# Interface mutations in a minibinder against ribulose-phosphate 3-epimerase

The binder covers a mostly hydrophobic surface of ribulose-phosphate 3-epimerase from Oligohymenophorea, formed by several β-strands and their flanking helices and loops. Aspartates on the strands and arginines toward one side add charge.

Target sequence: MGVDWLHLDVMDGHFVPNLTFGPPIIKCLTQRLQNRTFIDLHCMIQEPRKWIKDLSNAGGHQMTVHYESDIGNIEELSQMIRNAGMRPALALKPKTLIDHTLIEIFDKQLFDMILIMTVEPGFGGQKFMADMLPKVTQLRQRYPKIDIQLDGGVNCDNVISCYEAGANVIVSGSGIVNAKDPQQSINYMKECGCQHFKW

Starting binder, 74 residues: GPPRFYFEGADGEPRVLEMRKDLTIEEIADGIAEVFLSFKAGKLKFENILADTFDETSLMIYRPLMRMFSLYPR

This is the structural model for those sequences.
């Protein structure tokens, strides 16, 4: 039925106008889960390199940084995340086009996962932007094995289209919280993925 | 009173998360972990949730509890 990650939104109030939690709560959580759960950190953080050490010490397994943040030298950033023991991943806002610069970055295998936002980061309750799915298809055609994650408005009504476009990692928030039967919604989305990928 | 989330724990026992403003870091983390473990056990139910008291602050604290991923190697 696929592998379950715990996706944690880290918002600093600068990259997005909202705040969530940071390393102290993350550390308590990872210790409570006995470091047995893959902790996927979506870092909506203006200066992600300043937080790498603290997030690693808190027990993060993957650090997704936004291309649109103050990343500095991106090759250096990727290496810093790996040296801290985390998988580096890169997130793109809806308006960010996949151009030659991004293709060069992905060709260098600097990131183990690409997150395509299907809503603007930092706000809940937004509608899924289906017009972001061509980005997923473009990336999947060029990179058959990379992890491609979608986050934003994903629910039972659109999840099949996400898999068909080539995404293999699905984040759902309000689609689960607002469902009449959240566990059934989770099971349905996972079953659709298992059937699509013959898992 | 503060918003409450009623759910079945991974062990089958009833649980409640009370969204008090004086929660410690440990209490917040324990709450997130309990819901996630119930989800992994296939037991997550929100039938006891007081939906009319569900506010933006509660959603921001517990949003991670409702995230789902499927990773399929290629």
């Amino acid at each position: 039925m696929g592998v379950d990650w715990l996706h944690l939104d880290v918002m600093d109030g600068h990259f997005v106008p909202n705040l969530t939690f940071g390393p102290p709560i993350i550390k308590c959580l990872t210790q409570r889960l006995q470091n047995r759960t893959f902790i996927d950190l979506h870092c909506m953080i203006q200066e992600p390199r300043k937080w790498i050490k603290d997030l690693s010490n808190a027990g993060g397994h993957q650090m997704t940084v936004h291309y649109e943040s103050d990343i500095g030298n991106i090759e250096e950033l990727s290496q810093m995340i790996r040296n801290a023991g985390m998988r580096p991943a890169l997130a793109l806002k809806p308006k960010t086009l996949i151009d030659h610069t991004l293709i060069e970055i992905f060709d260098k295998q600097l990131f183990d996962m690409i997150l395509i936002m299907t809503v603007e980061p930092g706000f809940g309750g937004q509608k899924f932007m289906a017009d972001m799915l061509p980005k997923v298809t473009q990336l999947r055609q060029r990179y058959p094995k990379i992890d491609i994650q979608l986050d934003g408005g994903v629910n039972c009504d659109n999840v099949i289209s996400c898999y068909e476009a080539g995404a293999n990692v699905i984040v759902s928030g309000s689609g689960i919280v607002n469902a009449k039967d959240p566990q059934q919604s989770i099971n349905y989305m996972k079953e659709c993925g298992c059937q699509h990928f013959k898992w | 009173g503060p918003p409450r989330f009623y759910f079945e724990g991974a062990d089958g026992e009833p649980r409640v998360l009370e969204m008090r403003k004086d929660l410690t870091i440990e209490e917040i983390a324990d709450g997130i972990a309990e819901v996630f473990l119930s989800f992994k056990a296939g037991k997550l139910k929100f039938e006891n949730i007081l939906a009319d008291t569900f506010d933006e602050t509660s959603l921001m604290i517990y949003r991670p509890l409702m995230r789902m991923f499927s990773l399929y190697p290629r």

All structures and effects on binding described here come from a model, with no experimental measurement. Each step is compared with the reference, the best design up to that point.

## Step 1: S38V and L44E

Binder Ser38, in the first helix, grazes target Gln183, to which the loop residue Leu44 makes a backbone hydrogen bond. The double mutation is computed to be unfavorable and is dropped. The model cannot place this variant reliably, so contacts offer no explanation, and neither mutation can be singled out.

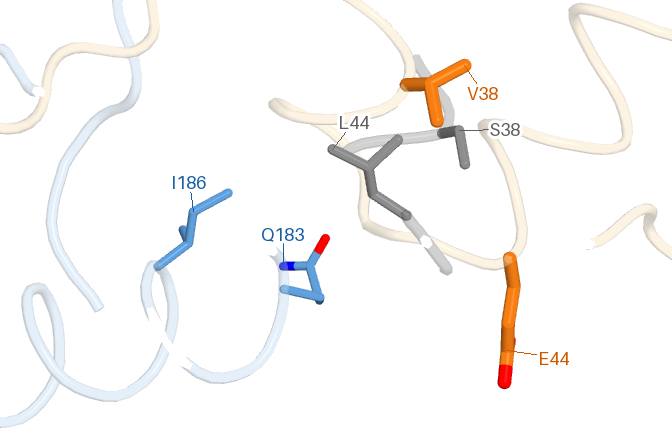
S38V and L44E, overlaid on the reference pose near target Gln183 and Ile186, with old side chains gray, new ones orange and target residues blue. Throughout, dashed lines are the polar contacts of just the one model drawn; the description keeps to bonds found in a majority of the models.

## Step 2: L44A

Binder Leu44, whose backbone bonds to target Gln183, now changes alone. Predicted affinity is much higher, and the variant becomes the reference. Ala44 rests against target Pro182 and Gln183 and adds a hydrogen bond between their backbones at Gln183. The pose shifts: binder Phe39 pairs with the backbone of target Val3, while binder Glu34 loses its salt bridge to target Arg32. A smaller side chain probably lets the loop sit closer.

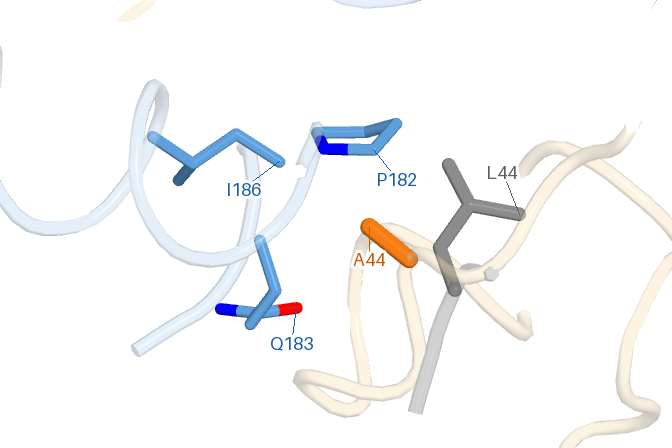
L44A beside target Pro182, Gln183 and Ile186.

## Step 3: Y72F and R74I

In the binder's tail, Tyr72 lies against target Asp4, Trp5 and Val169 and hydrogen-bonds to Asp147. Binder Arg74 forms a salt bridge with the same aspartate. The predicted effect is strongly negative, so the reference stands. Phe72 keeps much of the packing, but Ile74 only brushes target Phe197. Losing both polar links to Asp147 is a likely cause, though their shares are unresolved.

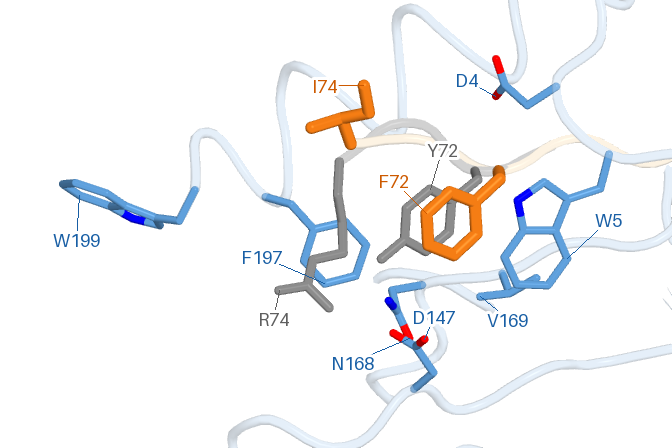
Y72F and R74I among target Asp4, Trp5, Asp147, Val169 and Phe197.

## Step 4: F36V

Binder Phe36 reaches from the first helix to target Val3, Trp5, Leu6 and Thr37. The valine variant is a poorer predicted binder and is set aside. Val36 meets target Leu6 and Leu33, and seems too short to fill the space the ring occupies.

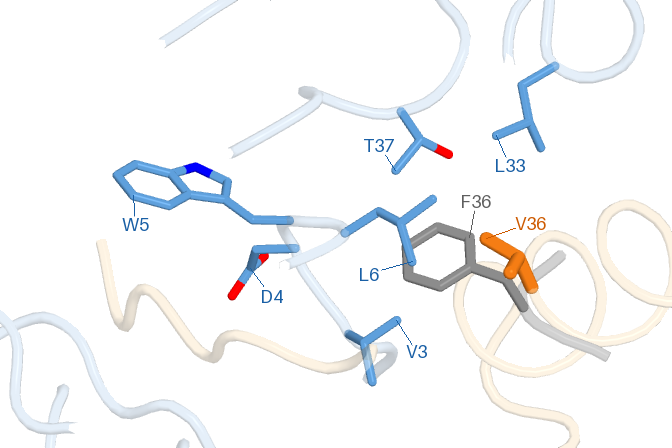
F36V near target Val3, Trp5, Leu6, Leu33 and Thr37.

## Step 5: P64I

Pro64, in the binder's second helix, contacts target Phe21. The mutation is computed to be favorable and is carried forward. Ile64 meets the same ring, and contacts appear between binder Ile25 and target Pro24, and between binder Ser70 and target Val171. Isoleucine may cover the ring better or suit the helix better than proline.

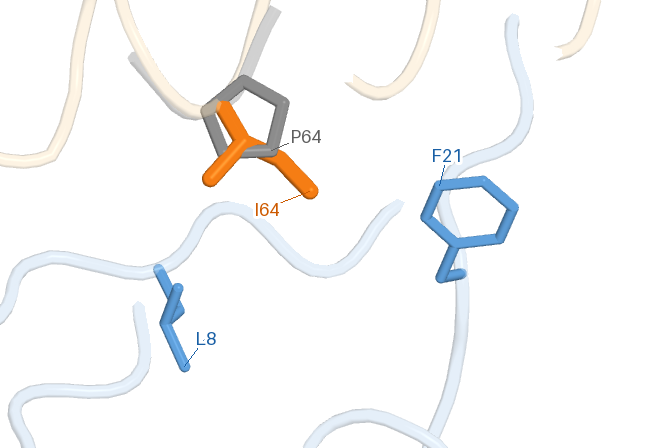
P64I with target Leu8 and Phe21.

## Step 6: L37N and T57R

Binder Leu37, in the first helix, lies against target Leu33 and Arg36, while Thr57, in the second, skims target Phe21. Predicted affinity is essentially unchanged, and the reference stays. Asn37 gives up most of the leucine's contact, whereas Arg57 settles against Phe21. The two effects may cancel, or both may be small.

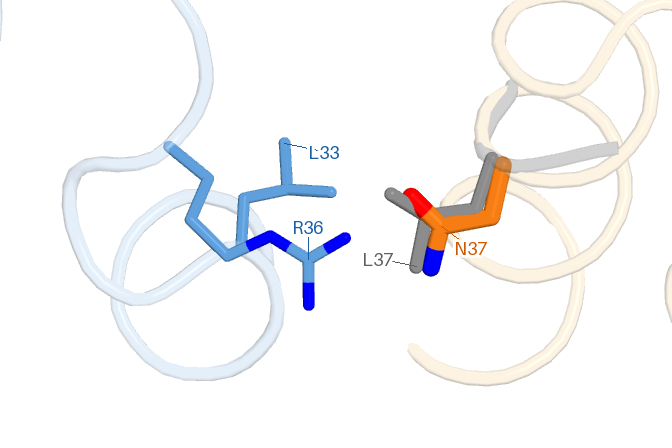
L37N beside target Leu33 and Arg36.

## Step 7: I32L

Ile32, in the binder's first helix, touches target Leu29. The predicted effect is neutral, and the mutation is not kept. Leu32 makes only glancing contact with target Ile25 and Leu29, suggesting that tight packing here matters little.

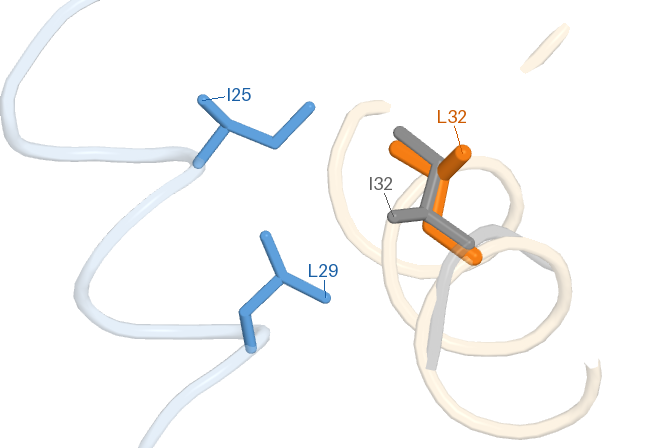
I32L facing target Ile25 and Leu29.

## Step 8: R67K

Binder Arg67, in the second helix, forms salt bridges with target Asp9 and Asp151. By the model, the variant is about as likely to bind, and arginine stays. Lys67 makes both bridges, so either positive side chain appears to suit this acidic pair.

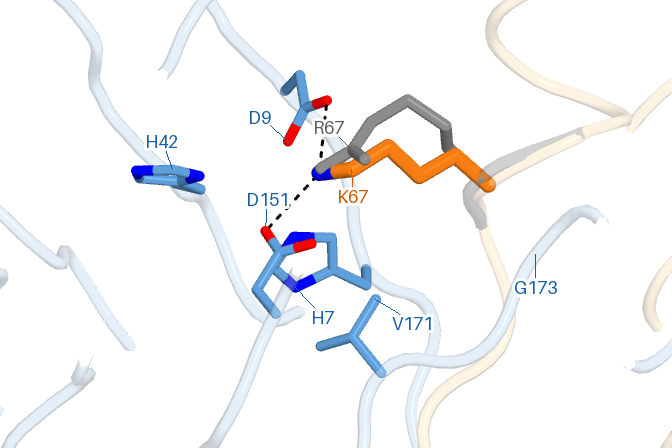
R67K near target His7, Asp9 and Asp151.

## Step 9: L37W and Y72H

Binder Leu37 contacts target Leu33 and Arg36, and binder Tyr72 hydrogen-bonds to target Asp147. The variant is a far poorer predicted binder and is discarded. Trp37 keeps the leucine's partners, but His72 loses Asp147, and binder Ser70 loses its hydrogen bond to target Gln149. As in step 3, suspicion falls on replacing the tyrosine, although neither step isolates it.

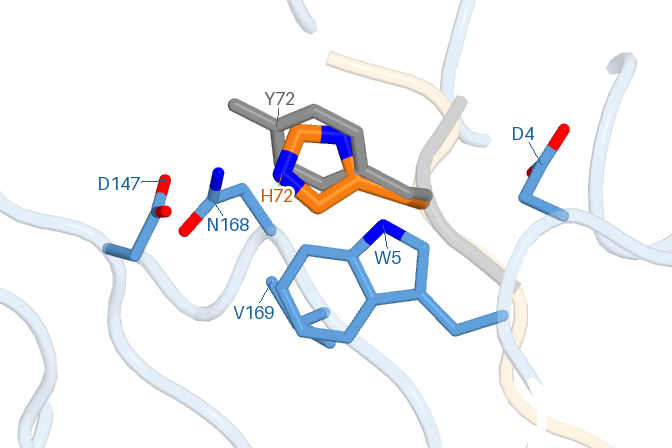
Y72H among target Asp4, Trp5, Asp147 and Val169.

## Step 10: F36W and A44T

Binder Phe36 sits among target Val3, Trp5, Leu6 and Thr37, and binder Ala44 against target Pro182 and Gln183. Predicted affinity is lower, leaving the reference in place. Trp36 hydrogen-bonds to Thr37 and Thr44 reaches target Ile186, but binder Phe39 loses its backbone pairing with Val3. Extra bulk at either site may displace the first helix.

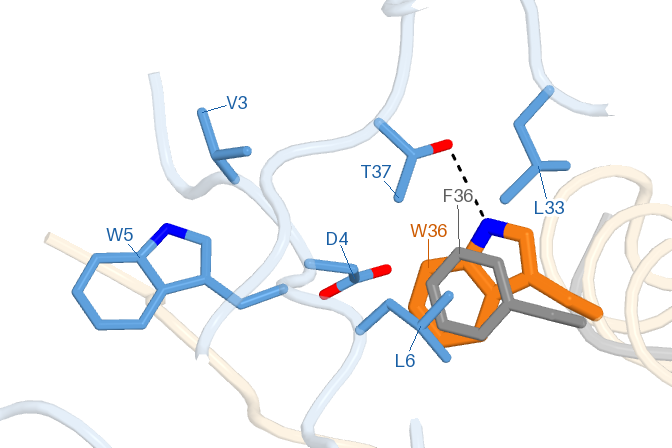
F36W with target Val3, Trp5, Leu6 and Thr37.

## Step 11: F69V

Phe69, on a binder strand, contacts target Val3 and Val177 and pairs with the backbone of Ser172. The mutation is computed to be highly unfavorable and is rejected. Val69 makes only marginal contacts, and binder Ser70 loses hydrogen bonds to target Gln149 and Ile170. The large nonpolar ring probably holds the strand in position.

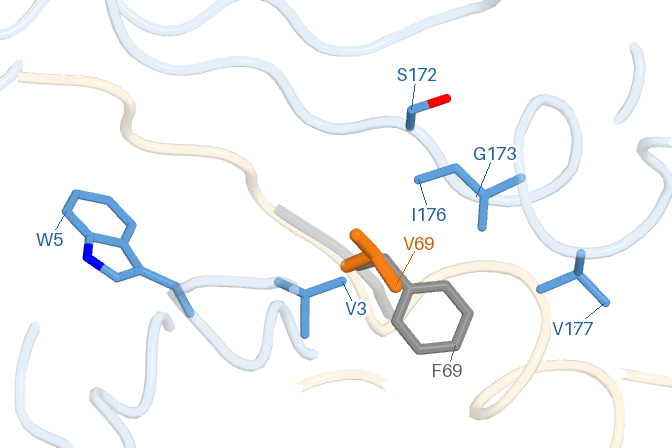
F69V near target Val3, Trp5, Ser172 and Val177.

## Step 12: F46S and N48L

On another binder strand, Phe46 leans on target Val177 and Pro182, and Asn48 just reaches target Asn178. The predicted effect is positive, and both mutations enter the reference. Ser46 scarcely meets the target, and Leu48 has no consistent partner there. The contacts do not explain the gain, and neither mutation can take the credit alone.

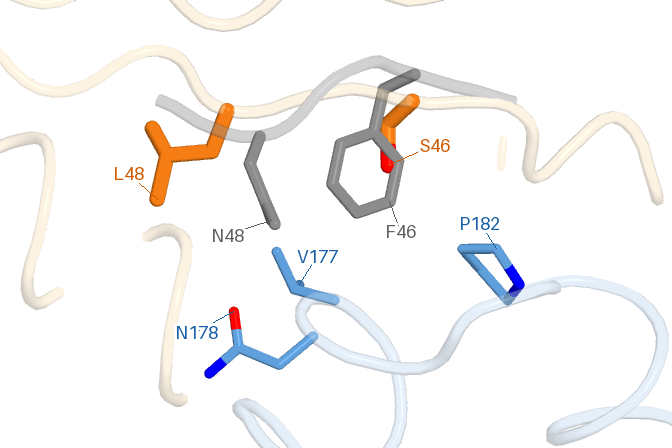
F46S and N48L with target Val177, Asn178 and Pro182.

## Step 13: I25R

Binder Ile25, early in the first helix, lies against target Pro24, Ile25 and Cys28. Predicted affinity hardly moves, so the reference is retained. Arg25 meets the same residues, presumably through the aliphatic part of its side chain.

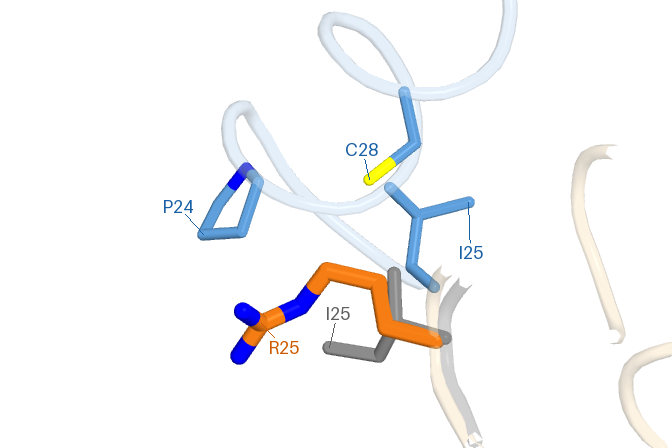
I25R facing target Pro24, Ile25 and Cys28.

## Step 14: M66L

Binder Met66, in the second helix, touches target Val177 and shares a backbone hydrogen bond with Ser174. The mutation is computed to be neutral and is not adopted. Leu66 preserves both interactions, as expected of a similarly sized hydrophobic residue.

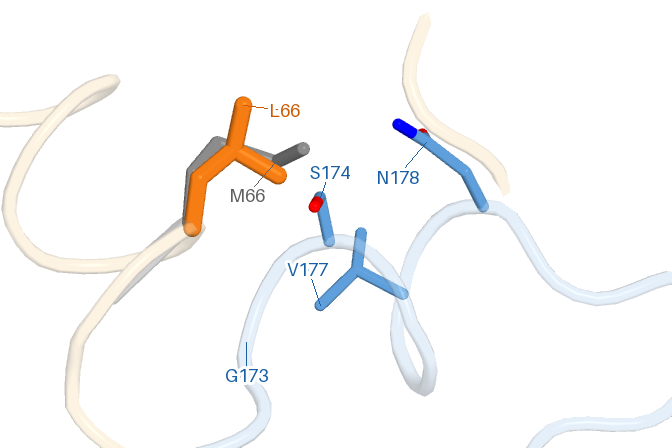
M66L beside target Ser174 and Val177.

## Step 15: M68Q

Met68, in a binder loop, rests on target Leu6 and pairs with the backbone of His7. By the model, the variant is much less likely to bind, and methionine stays. Gln68 has the same partners, so its contacts do not explain the drop. Burying a polar amide against leucine may be costly.

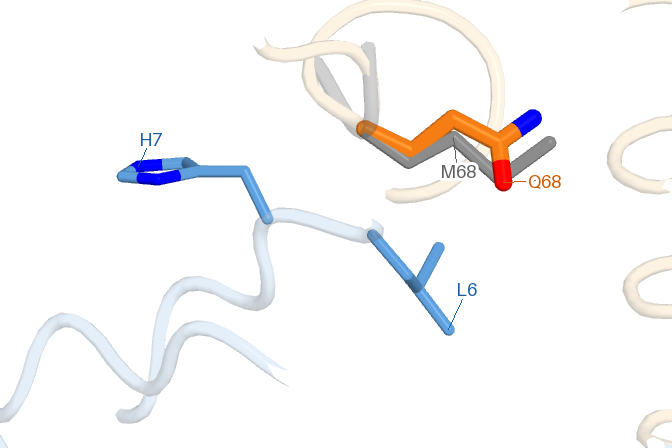
M68Q with target Leu6 and His7.

## Step 16: F69K

Binder Phe69 now lies among target Val3, Ile176 and Val177. With lysine, predicted affinity is far lower, and the reference is unchanged. Lys69 reaches the same residues, but binder Ser70 again loses its bond to target Gln149. This nonpolar pocket probably offers little to compensate for a buried charge.

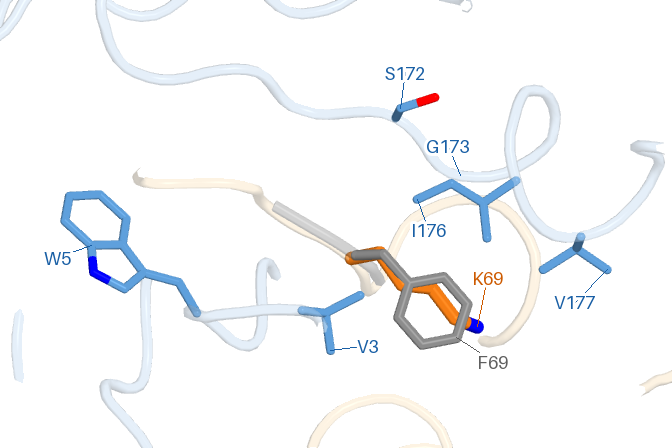
F69K among target Val3, Ser172, Ile176 and Val177.

## The design with L44A, F46S, N48L and P64I

The best design is the step 12 variant, a far better predicted binder than the start, with a confidently modelled interface.

Final sequence: GPPRFYFEGADGEPRVLEMRKDLTIEEIADGIAEVFLSFKAGKAKSELILADTFDETSLMIYRILMRMFSLYPR

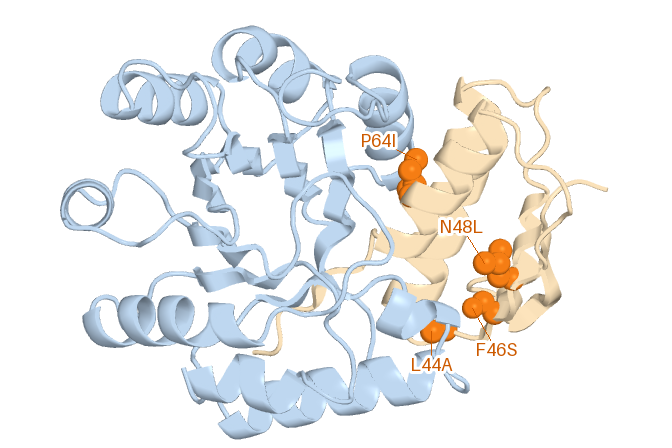
The final complex, with the target pale blue, the binder pale orange and side chains that differ from the start as orange spheres.

## What the predictions favor

Binder residues 66 to 72 appear to carry the interface, hydrogen-bonding along the target's backbone. Here the predictions favor nonpolar methionine at 68, phenylalanine at 69 and, on evidence from paired mutations, a tyrosine at 72 that reaches target Asp147. Elsewhere in the binder they favor phenylalanine at 36, a small residue at 44, isoleucine over proline at 64, and Ser46 with Leu48.

The model tolerates arginine at binder position 25, leucine at 32 or 66, and lysine at 67 opposite the target's aspartates. It argues against shrinking the hydrophobic anchors at 36 and 69, putting polar or charged groups at 68 or 69, crowding position 44, and removing the tail's polar links to target Asp147.